Designing a Minibinder for an Archaeal CopG Domain Protein

The target is an archaeal ribbon-helix-helix protein containing a CopG domain, and the sequence shown may be only part of it. Its binding site is mostly helical, with a nonpolar surface bordered by charged side chains, many of them arginines and lysines.

Target sequence: MSSASTSFSIPETMRDEIDVLVESGEYSSRSDVMRDAFRTFLRKNPEKRIRTTVELYKNGKVSLMRAAELAEMNLENYKEELNERGITVKTNKGDEEEKEAVEERL

Starting minibinder, 85 residues: SELERRGREVLRKLPKIVDDPEDYQIALFSHNEVMEAAADPEKRETARQVAEFFEIFVEAVRGEHSPEAQGEMEELAALLKEAAA

A model of the two together, with the target as the first chain:
């Protein structure tokens, strides 16, 4: 089984390890270490990454395009994912214009 | 459970008082993982570790959020530790 898909292993010395990373200058703060650890976990667990982006979108924290980017999915596949989860996709002009601008820069 | 219900109440408030979507994502993830794992004896250690991770995260972000947001996140951290115990 992929340990990355279901395991969230936190070492017992986590606080000490965080302090070492900040003291060494590799991170500017303990919160930056914690956020980076979370991002790394999600990168190794794609289904959990997708699930959390869906929740962000549903709660209005991110646009549809941003949610798809965070899920590392193209927009059409992401819309299908939302539809399979029974979530109505909201399309307004602001979201469409943002999508087009991002695509031009790629 | 009462702990799960109280956690959902915190999560309902957080999107309005925590501006950083990643911090909200961390809170949502931690709650769901702990509550799901606490019901499974084979995942109890995972639940404890996620609860510990979130507690450390909430300590680390102290001062970065409003007192209201910090208080809600601290309440959630306590609820998760209790659920994972």
């Amino acid at each position: 089984m992929s340990s990355a898909s279901t395991s969230f292993s936190i070492p017992e010395t986590m606080r000490d390890e965080i302090d070492v990373l900040v003291e060494s200058g590799e991170y500017s703060s303990r919160s930056d270490v914690m956020r980076d650890a979370f991002r790394t976990f999600l990168r190794k667990n794609p289904e959990k990454r997708i699930r959390t982006t869906v929740e962000l979108y549903k709660n209005g924290k991110v646009s549809l395009m941003r949610a798809a980017e965070l899920a590392e999915m193209n927009l059409e596949n992401y819309k299908e994912e939302l539809n399979e989860r029974g979530i109505t996709v909201k399309t307004n002009k602001g979201d469409e214009e943002e999508k087009e601008a991002v695509e031009e820069r790629l | 459970s009462e702990l799960e219900r109280r956690g959902r109440e915190v999560l309902r408030k957080l999107p309005k008082i925590v501006d950083d979507p990643e911090d909200y994502q961390i809170a949502l993830f931690s709650h769901n993982e702990v509550m799901e794992a606490a019901a499974d004896p084979e995942k109890r250690e995972t639940a404890r570790q996620v609860a510990e991770f979130f507690e450390i995260f909430v300590e680390a972000v102290r001062g970065e959020h409003s007192p209201e947001a910090q208080g809600e996140m601290e309440e959630l951290a306590a609820l998760l530790k209790e659920a994972a115990a």

All structures and binding effects described here are computed, with none measured in the laboratory.

The binder's second helix lies against target Phe38, Thr52 and Leu56, and its third against target Phe8, Ile10, Met14 and Met34. Residues of the target are always marked as such, and all others belong to the binder. Each mutant is made from and compared with the running best, initially the starting design. Substitutions carry forward only where stated.

Problem. What do Ile56Tyr and Val61Gln do together in the third helix?

Solution. Predicted binding is about the same. Tyrosine keeps isoleucine's contacts with target Met14, Arg15 and Met34 and also reaches target Ile18, so there seems to be room for a ring. Position 61 only grazes target Ser31 and Arg35 with either side chain.

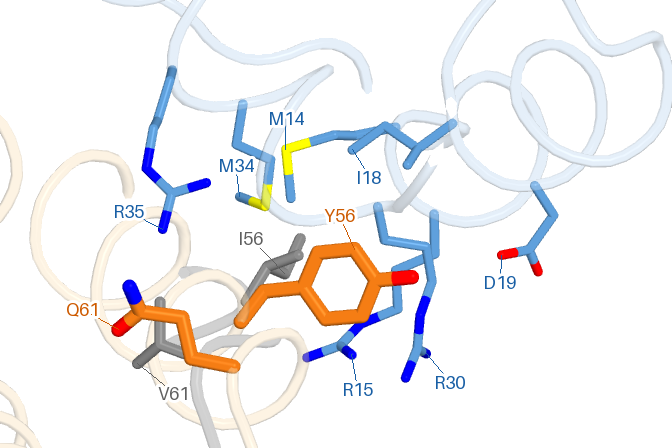
Ile56Tyr and Val61Gln, with old side chains gray, new ones orange, and target residues including Met14, Arg15, Ile18 and Arg35 blue. Throughout, dashed lines are the polar contacts of just the one model drawn; the text goes by what most predictions agree on, which may be fewer bonds.

Problem. How does Glu36Asp, which shortens an acid in the second helix, affect binding?

Solution. The predicted effect is neutral. Aspartate preserves the salt bridge to target Arg51, suggesting that this charge pair does not need glutamate's reach.

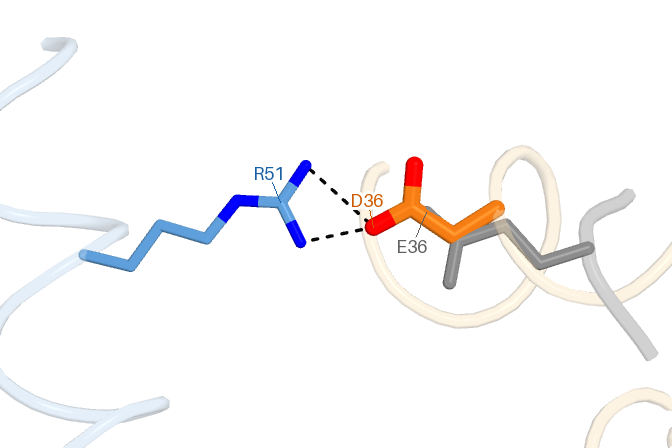
Glu36Asp beside target Arg51.

Problem. What follows from combining Glu33Arg in the second helix with Phe53Trp in the third?

Solution. The pair is computed to be highly unfavorable, and the mutant cannot be placed reliably on the target. In the running best, Glu33 pairs with target Lys48 and Arg51, while Phe53 nestles among target Phe8, Ile10, Met34 and Phe38. Charge repulsion, crowding by the larger ring, or both could be responsible.

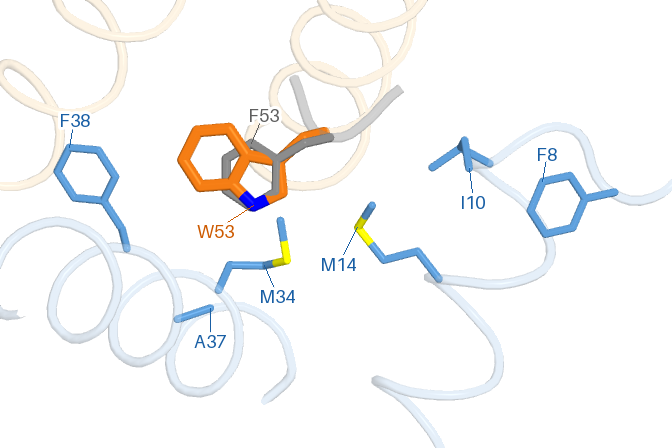
Phe53Trp among target Phe8, Ile10, Met34 and Phe38.

Problem. What if Glu36Asp is accompanied by Val50Ile in the third helix?

Solution. Predicted binding hardly moves. Asp36 again pairs with target Arg51, and isoleucine rests on target Phe8 as valine does, finding no new partner for its extra carbon.

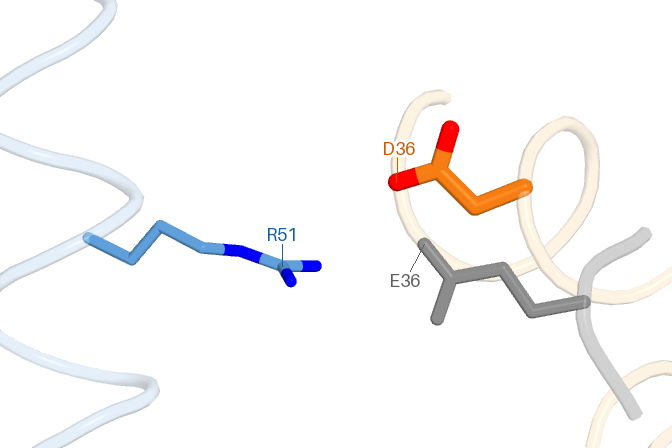
The Glu36Asp substitution with target Arg51.

Problem. How does the binder fare with Phe53Gln and, in the loop after the third helix, Glu64Lys?

Solution. It is predicted to bind more weakly. Gln53 touches target Phe8, Ile10 and Met14 but loses the ring's contacts with target Met34 and Phe38. Lys64 gives up a hydrogen bond to target Ser31 and replaces a salt bridge to target Arg35 with a meeting of positive charges. Either substitution could account for the decline.

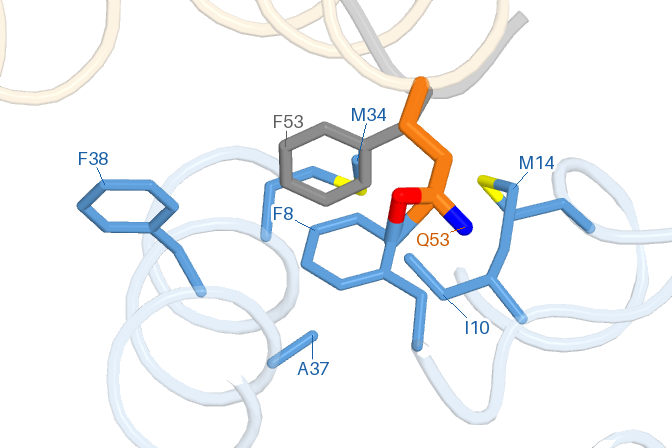
Phe53Gln with target Phe8, Ile10, Met14, Met34 and Phe38.

Problem. What happens when Glu36Trp exchanges an acid for an aromatic ring?

Solution. The computed outcome is essentially unchanged. The salt bridge to target Arg51 disappears and tryptophan finds no lasting partner, which suggests that this bridge contributes little.

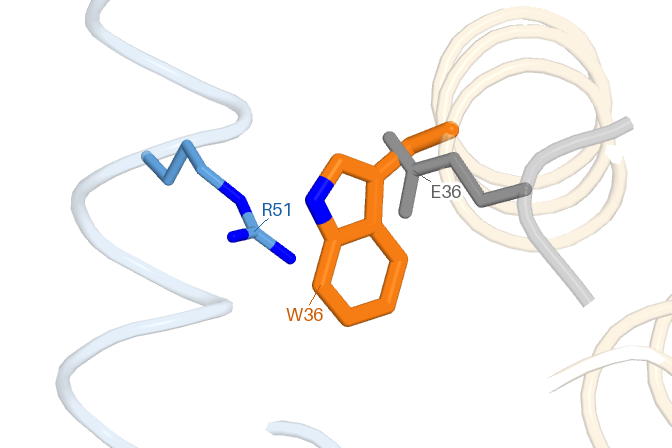
Glu36Trp near target Arg51.

Problem. What does Pro15Gln do in the first helix?

Solution. The mutant is predicted to bind more tightly and becomes the running best. Proline simply leans on target Lys61. Glutamine hydrogen bonds to the backbone of target Asn59, while its own backbone hydrogen bonds to target Lys61. These bonds plausibly secure this edge of the interface, and removing proline may also ease the helix.

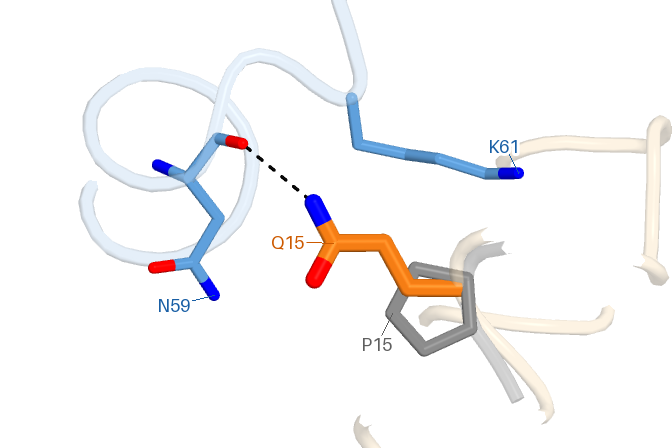
Pro15Gln beside target Asn59 and Lys61.

Problem. How do Ile26Leu and Glu33Lys act together in the second helix?

Solution. The predicted effect is strongly negative, with no dependable bound arrangement. Ile26 ordinarily lies against target Phe38, and leucine's different branching may fit less well. Lysine puts a positive charge where Glu33 pairs with target Lys48 and Arg51. Repulsion would fit both this mutant and the one containing Glu33Arg, but neither isolates it.

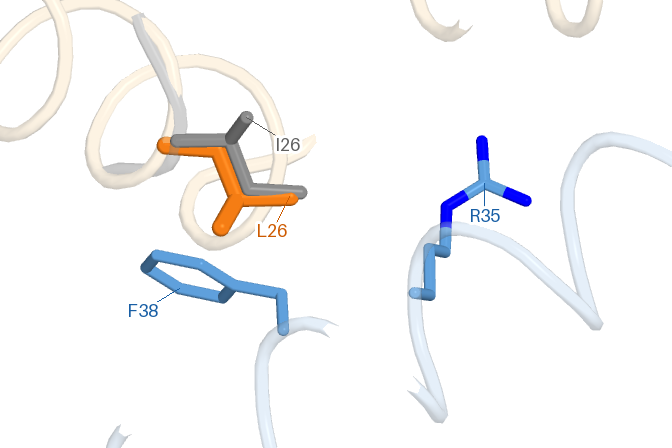
Ile26Leu overlaid on the earlier design's pose, with target Arg35 and Phe38.

Problem. What comes of Leu28Gly in the second helix with Gln49Met in the third?

Solution. This mutant is predicted to bind far more weakly, and its position on the target is uncertain. Before the change, Leu28 contacts target Glu55 and Gln49 contacts target Phe8. Glycine removes a side chain and tends to loosen helices, while methionine lacks glutamine's polar amide, so either could contribute.

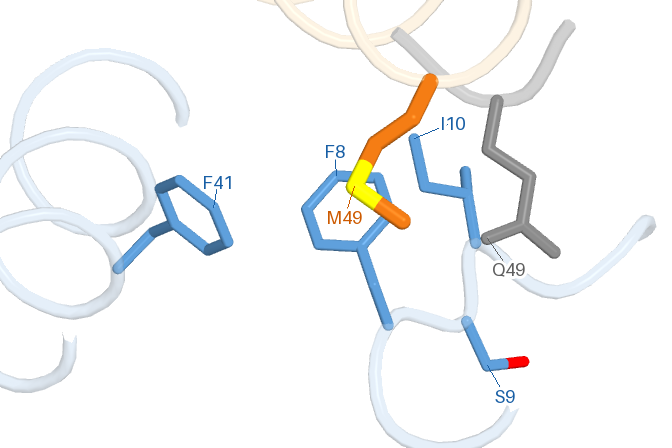
Gln49Met overlaid on the earlier design's pose, with target Phe8, Ser9, Ile10 and Phe41.

Problem. Where does Asp23His, early in the second helix, leave the design?

Solution. The substitution is computed to be unfavorable. A salt bridge to target Arg35 becomes a hydrogen bond, and Glu64 loses its bridge to the same arginine. Although Asp20 and Glu22 pair with it instead, the rearrangement apparently does not make up for the charge lost at position 23.

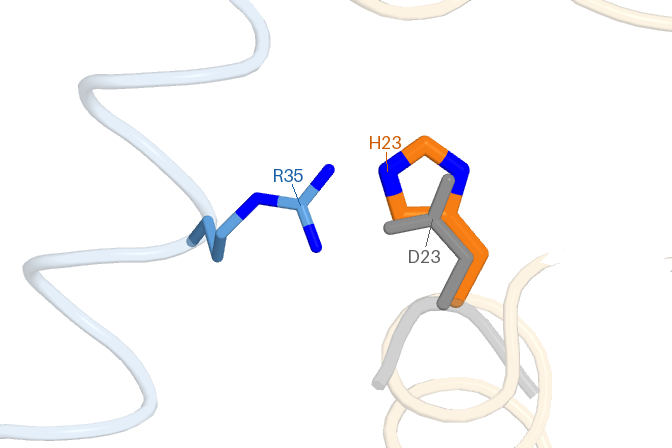
Asp23His beside target Arg35.

Problem. What is the effect of trimming a third-helix side chain with Val61Ala?

Solution. Predicted binding stays level. Valine only brushes target Ser31 and Arg35, and alanine still brushes the serine, so there is probably little to lose.

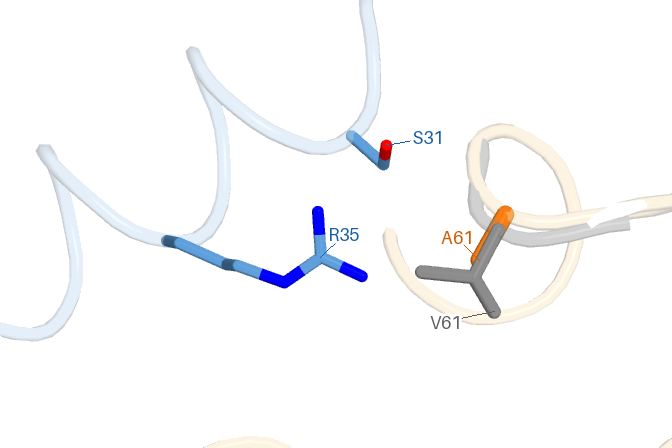
Val61Ala near target Ser31 and Arg35.

Problem. What happens when Glu64Leu makes a loop residue nonpolar?

Solution. No clear change is predicted, even though the hydrogen bond to target Ser31 and the salt bridge to target Arg35 give way to glancing contact. The earlier decline with Phe53Gln and Glu64Lys therefore more likely reflects the missing ring or the added positive charge than the missing acid.

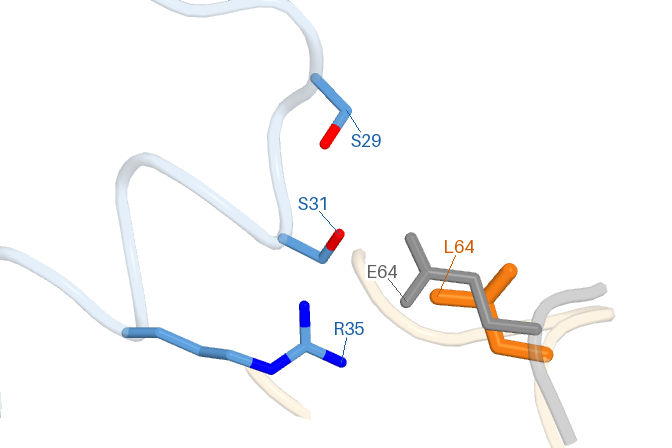
Glu64Leu with target Ser29, Ser31 and Arg35.

Problem. How does the second helix respond to the neighboring substitutions Leu28Lys and Phe29Gln?

Solution. The predicted effect is large and negative, leaving no trustworthy model of the complex. In the running best, Leu28 meets target Glu55, and Phe29 lies among target Phe38, Phe41, Leu42, Lys48 and Thr52. Making both polar probably strips away central packing, though their shares cannot be separated.

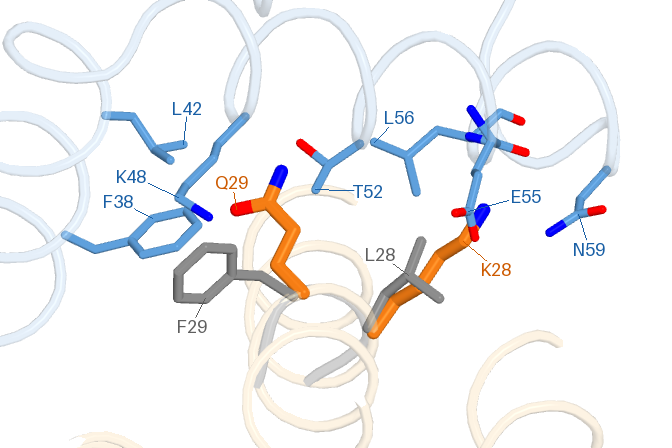
Leu28Lys and Phe29Gln overlaid on the earlier design's pose, with target Phe38, Leu42, Thr52 and Glu55.

Problem. What does Glu55Leu do in the binder's third helix?

Solution. It is computed to be neutral. A salt bridge to target Arg15 dwindles to a faint touch, perhaps tolerated because Glu52 and Glu59 also lie by that arginine.

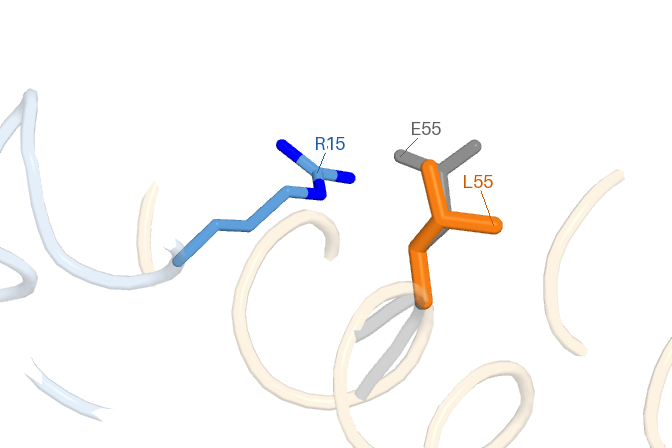
Binder Glu55Leu beside target Arg15.

Problem. How does Gln25Tyr fare in the second helix?

Solution. The mutant is predicted to bind more weakly. Glutamine contacts target Phe38, Thr52 and Leu56 and hydrogen bonds to the threonine. Tyrosine trades that bond for one to the backbone of target Arg49 and additionally reaches target Leu42, Thr53 and Leu70. These broader contacts do not explain the result, although the rigid ring may fit with some strain.

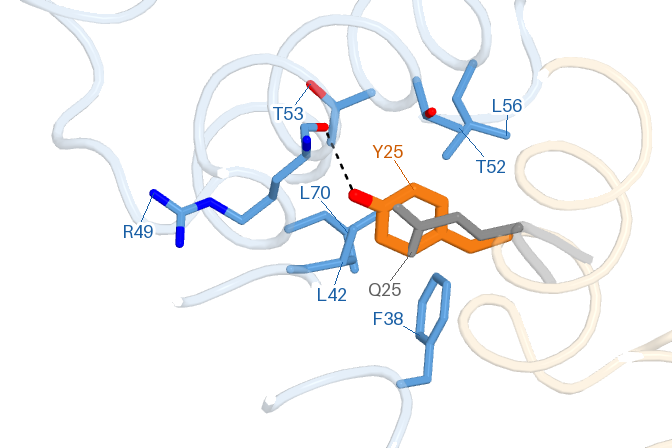
Gln25Tyr among target Phe38, Leu42, Arg49, Thr52, Leu56 and Leu70.

Problem. What if Glu59Gln removes a charge from the third helix?

Solution. Binding is predicted to stay much as it is. The salt bridge to target Arg15 becomes a hydrogen bond, again suggesting that this arginine can spare an acidic partner.

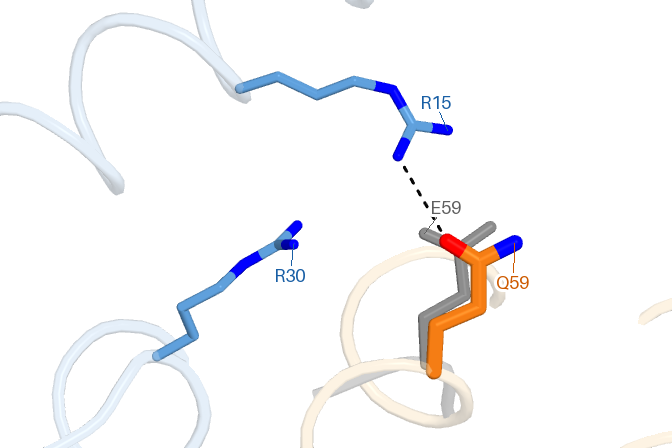
Glu59Gln with target Arg15 and Arg30.

Problem. What results when Asp19Pro and Pro21Ala move a proline from the second helix into the preceding loop?

Solution. The predicted effect is positive, and both substitutions join the running best. Position 19 skims target Lys61 before and after. Pro21 rests on target Val62, whereas alanine only grazes target Leu56, Lys61 and Val62. The contacts offer no clear explanation, though the pair may give the turn a more suitable shape.

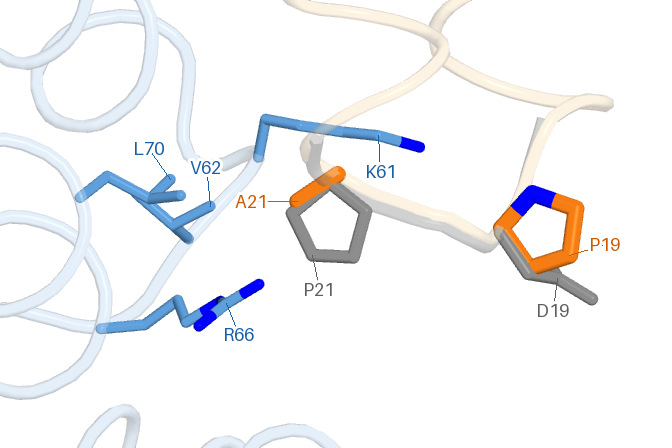
Asp19Pro and Pro21Ala near target Lys61, Val62, Arg66 and Leu70.

Problem. What does Gln25Met do in the second helix?

Solution. It is computed to be favorable and enters the running best. Methionine loses the hydrogen bond to target Thr52 but keeps contact with target Phe38, Thr52 and Leu56 and extends to target Thr53 and Leu70. Elsewhere, Arg8 gains a salt bridge to target Glu55, and Leu28 meets target Thr52. Since tyrosine reaches the same pocket, methionine's advantage probably lies in its slim, flexible, nonpolar side chain.

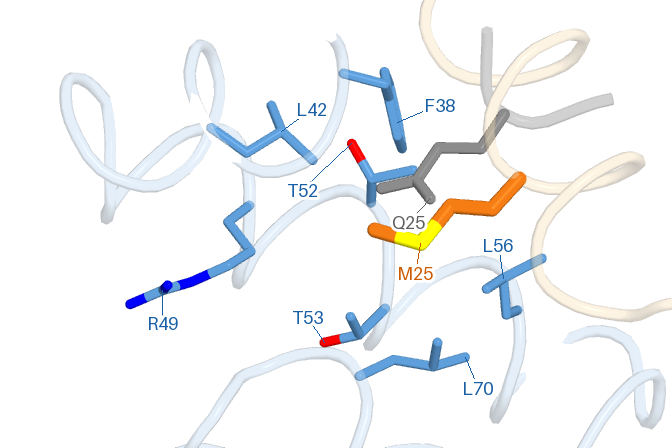
Gln25Met among target Phe38, Thr52, Thr53, Leu56 and Leu70.

The overall best design carries Pro15Gln, Asp19Pro, Pro21Ala and Gln25Met. It is predicted to bind far more tightly than the starting design, and its interface is modelled with confidence.

Final sequence: SELERRGREVLRKLQKIVPDAEDYMIALFSHNEVMEAAADPEKRETARQVAEFFEIFVEAVRGEHSPEAQGEMEELAALLKEAAA

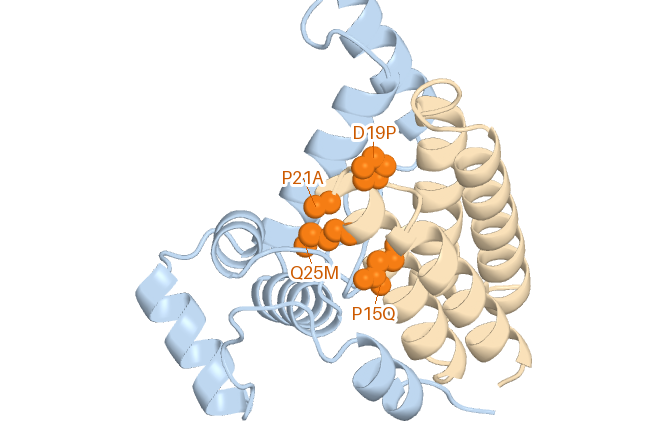
The whole final complex, with the target pale blue, the binder pale orange and side chains that differ from the start as orange spheres.

The predictions favor a nonpolar center, with Met25, Ile26, Leu28 and Phe29 covering the region around target Phe38, Thr52 and Leu56, and Phe53, Ile56 and Phe57 gathered around target Met34. At position 25, flexible methionine is preferred to glutamine, and bulky tyrosine is best avoided. Polar replacements at 28, 29 and 53, glycine at 28, leucine at 26 and tryptophan at 53 also warrant caution, although that evidence comes only from paired substitutions.

Around this center, the predictions favor a hydrogen-bonding glutamine at 15 by target Asn59 and Lys61, Pro19 together with Ala21, and an acid at 23 facing target Arg35. Less directly, they support keeping Gln49 and Glu33 and avoiding positive charge at 33 and 64, where the target is itself positive. The acids at 36, 55, 59 and 64 can each be replaced individually with little predicted effect, so a salt bridge in the model is not necessarily one the binder depends on.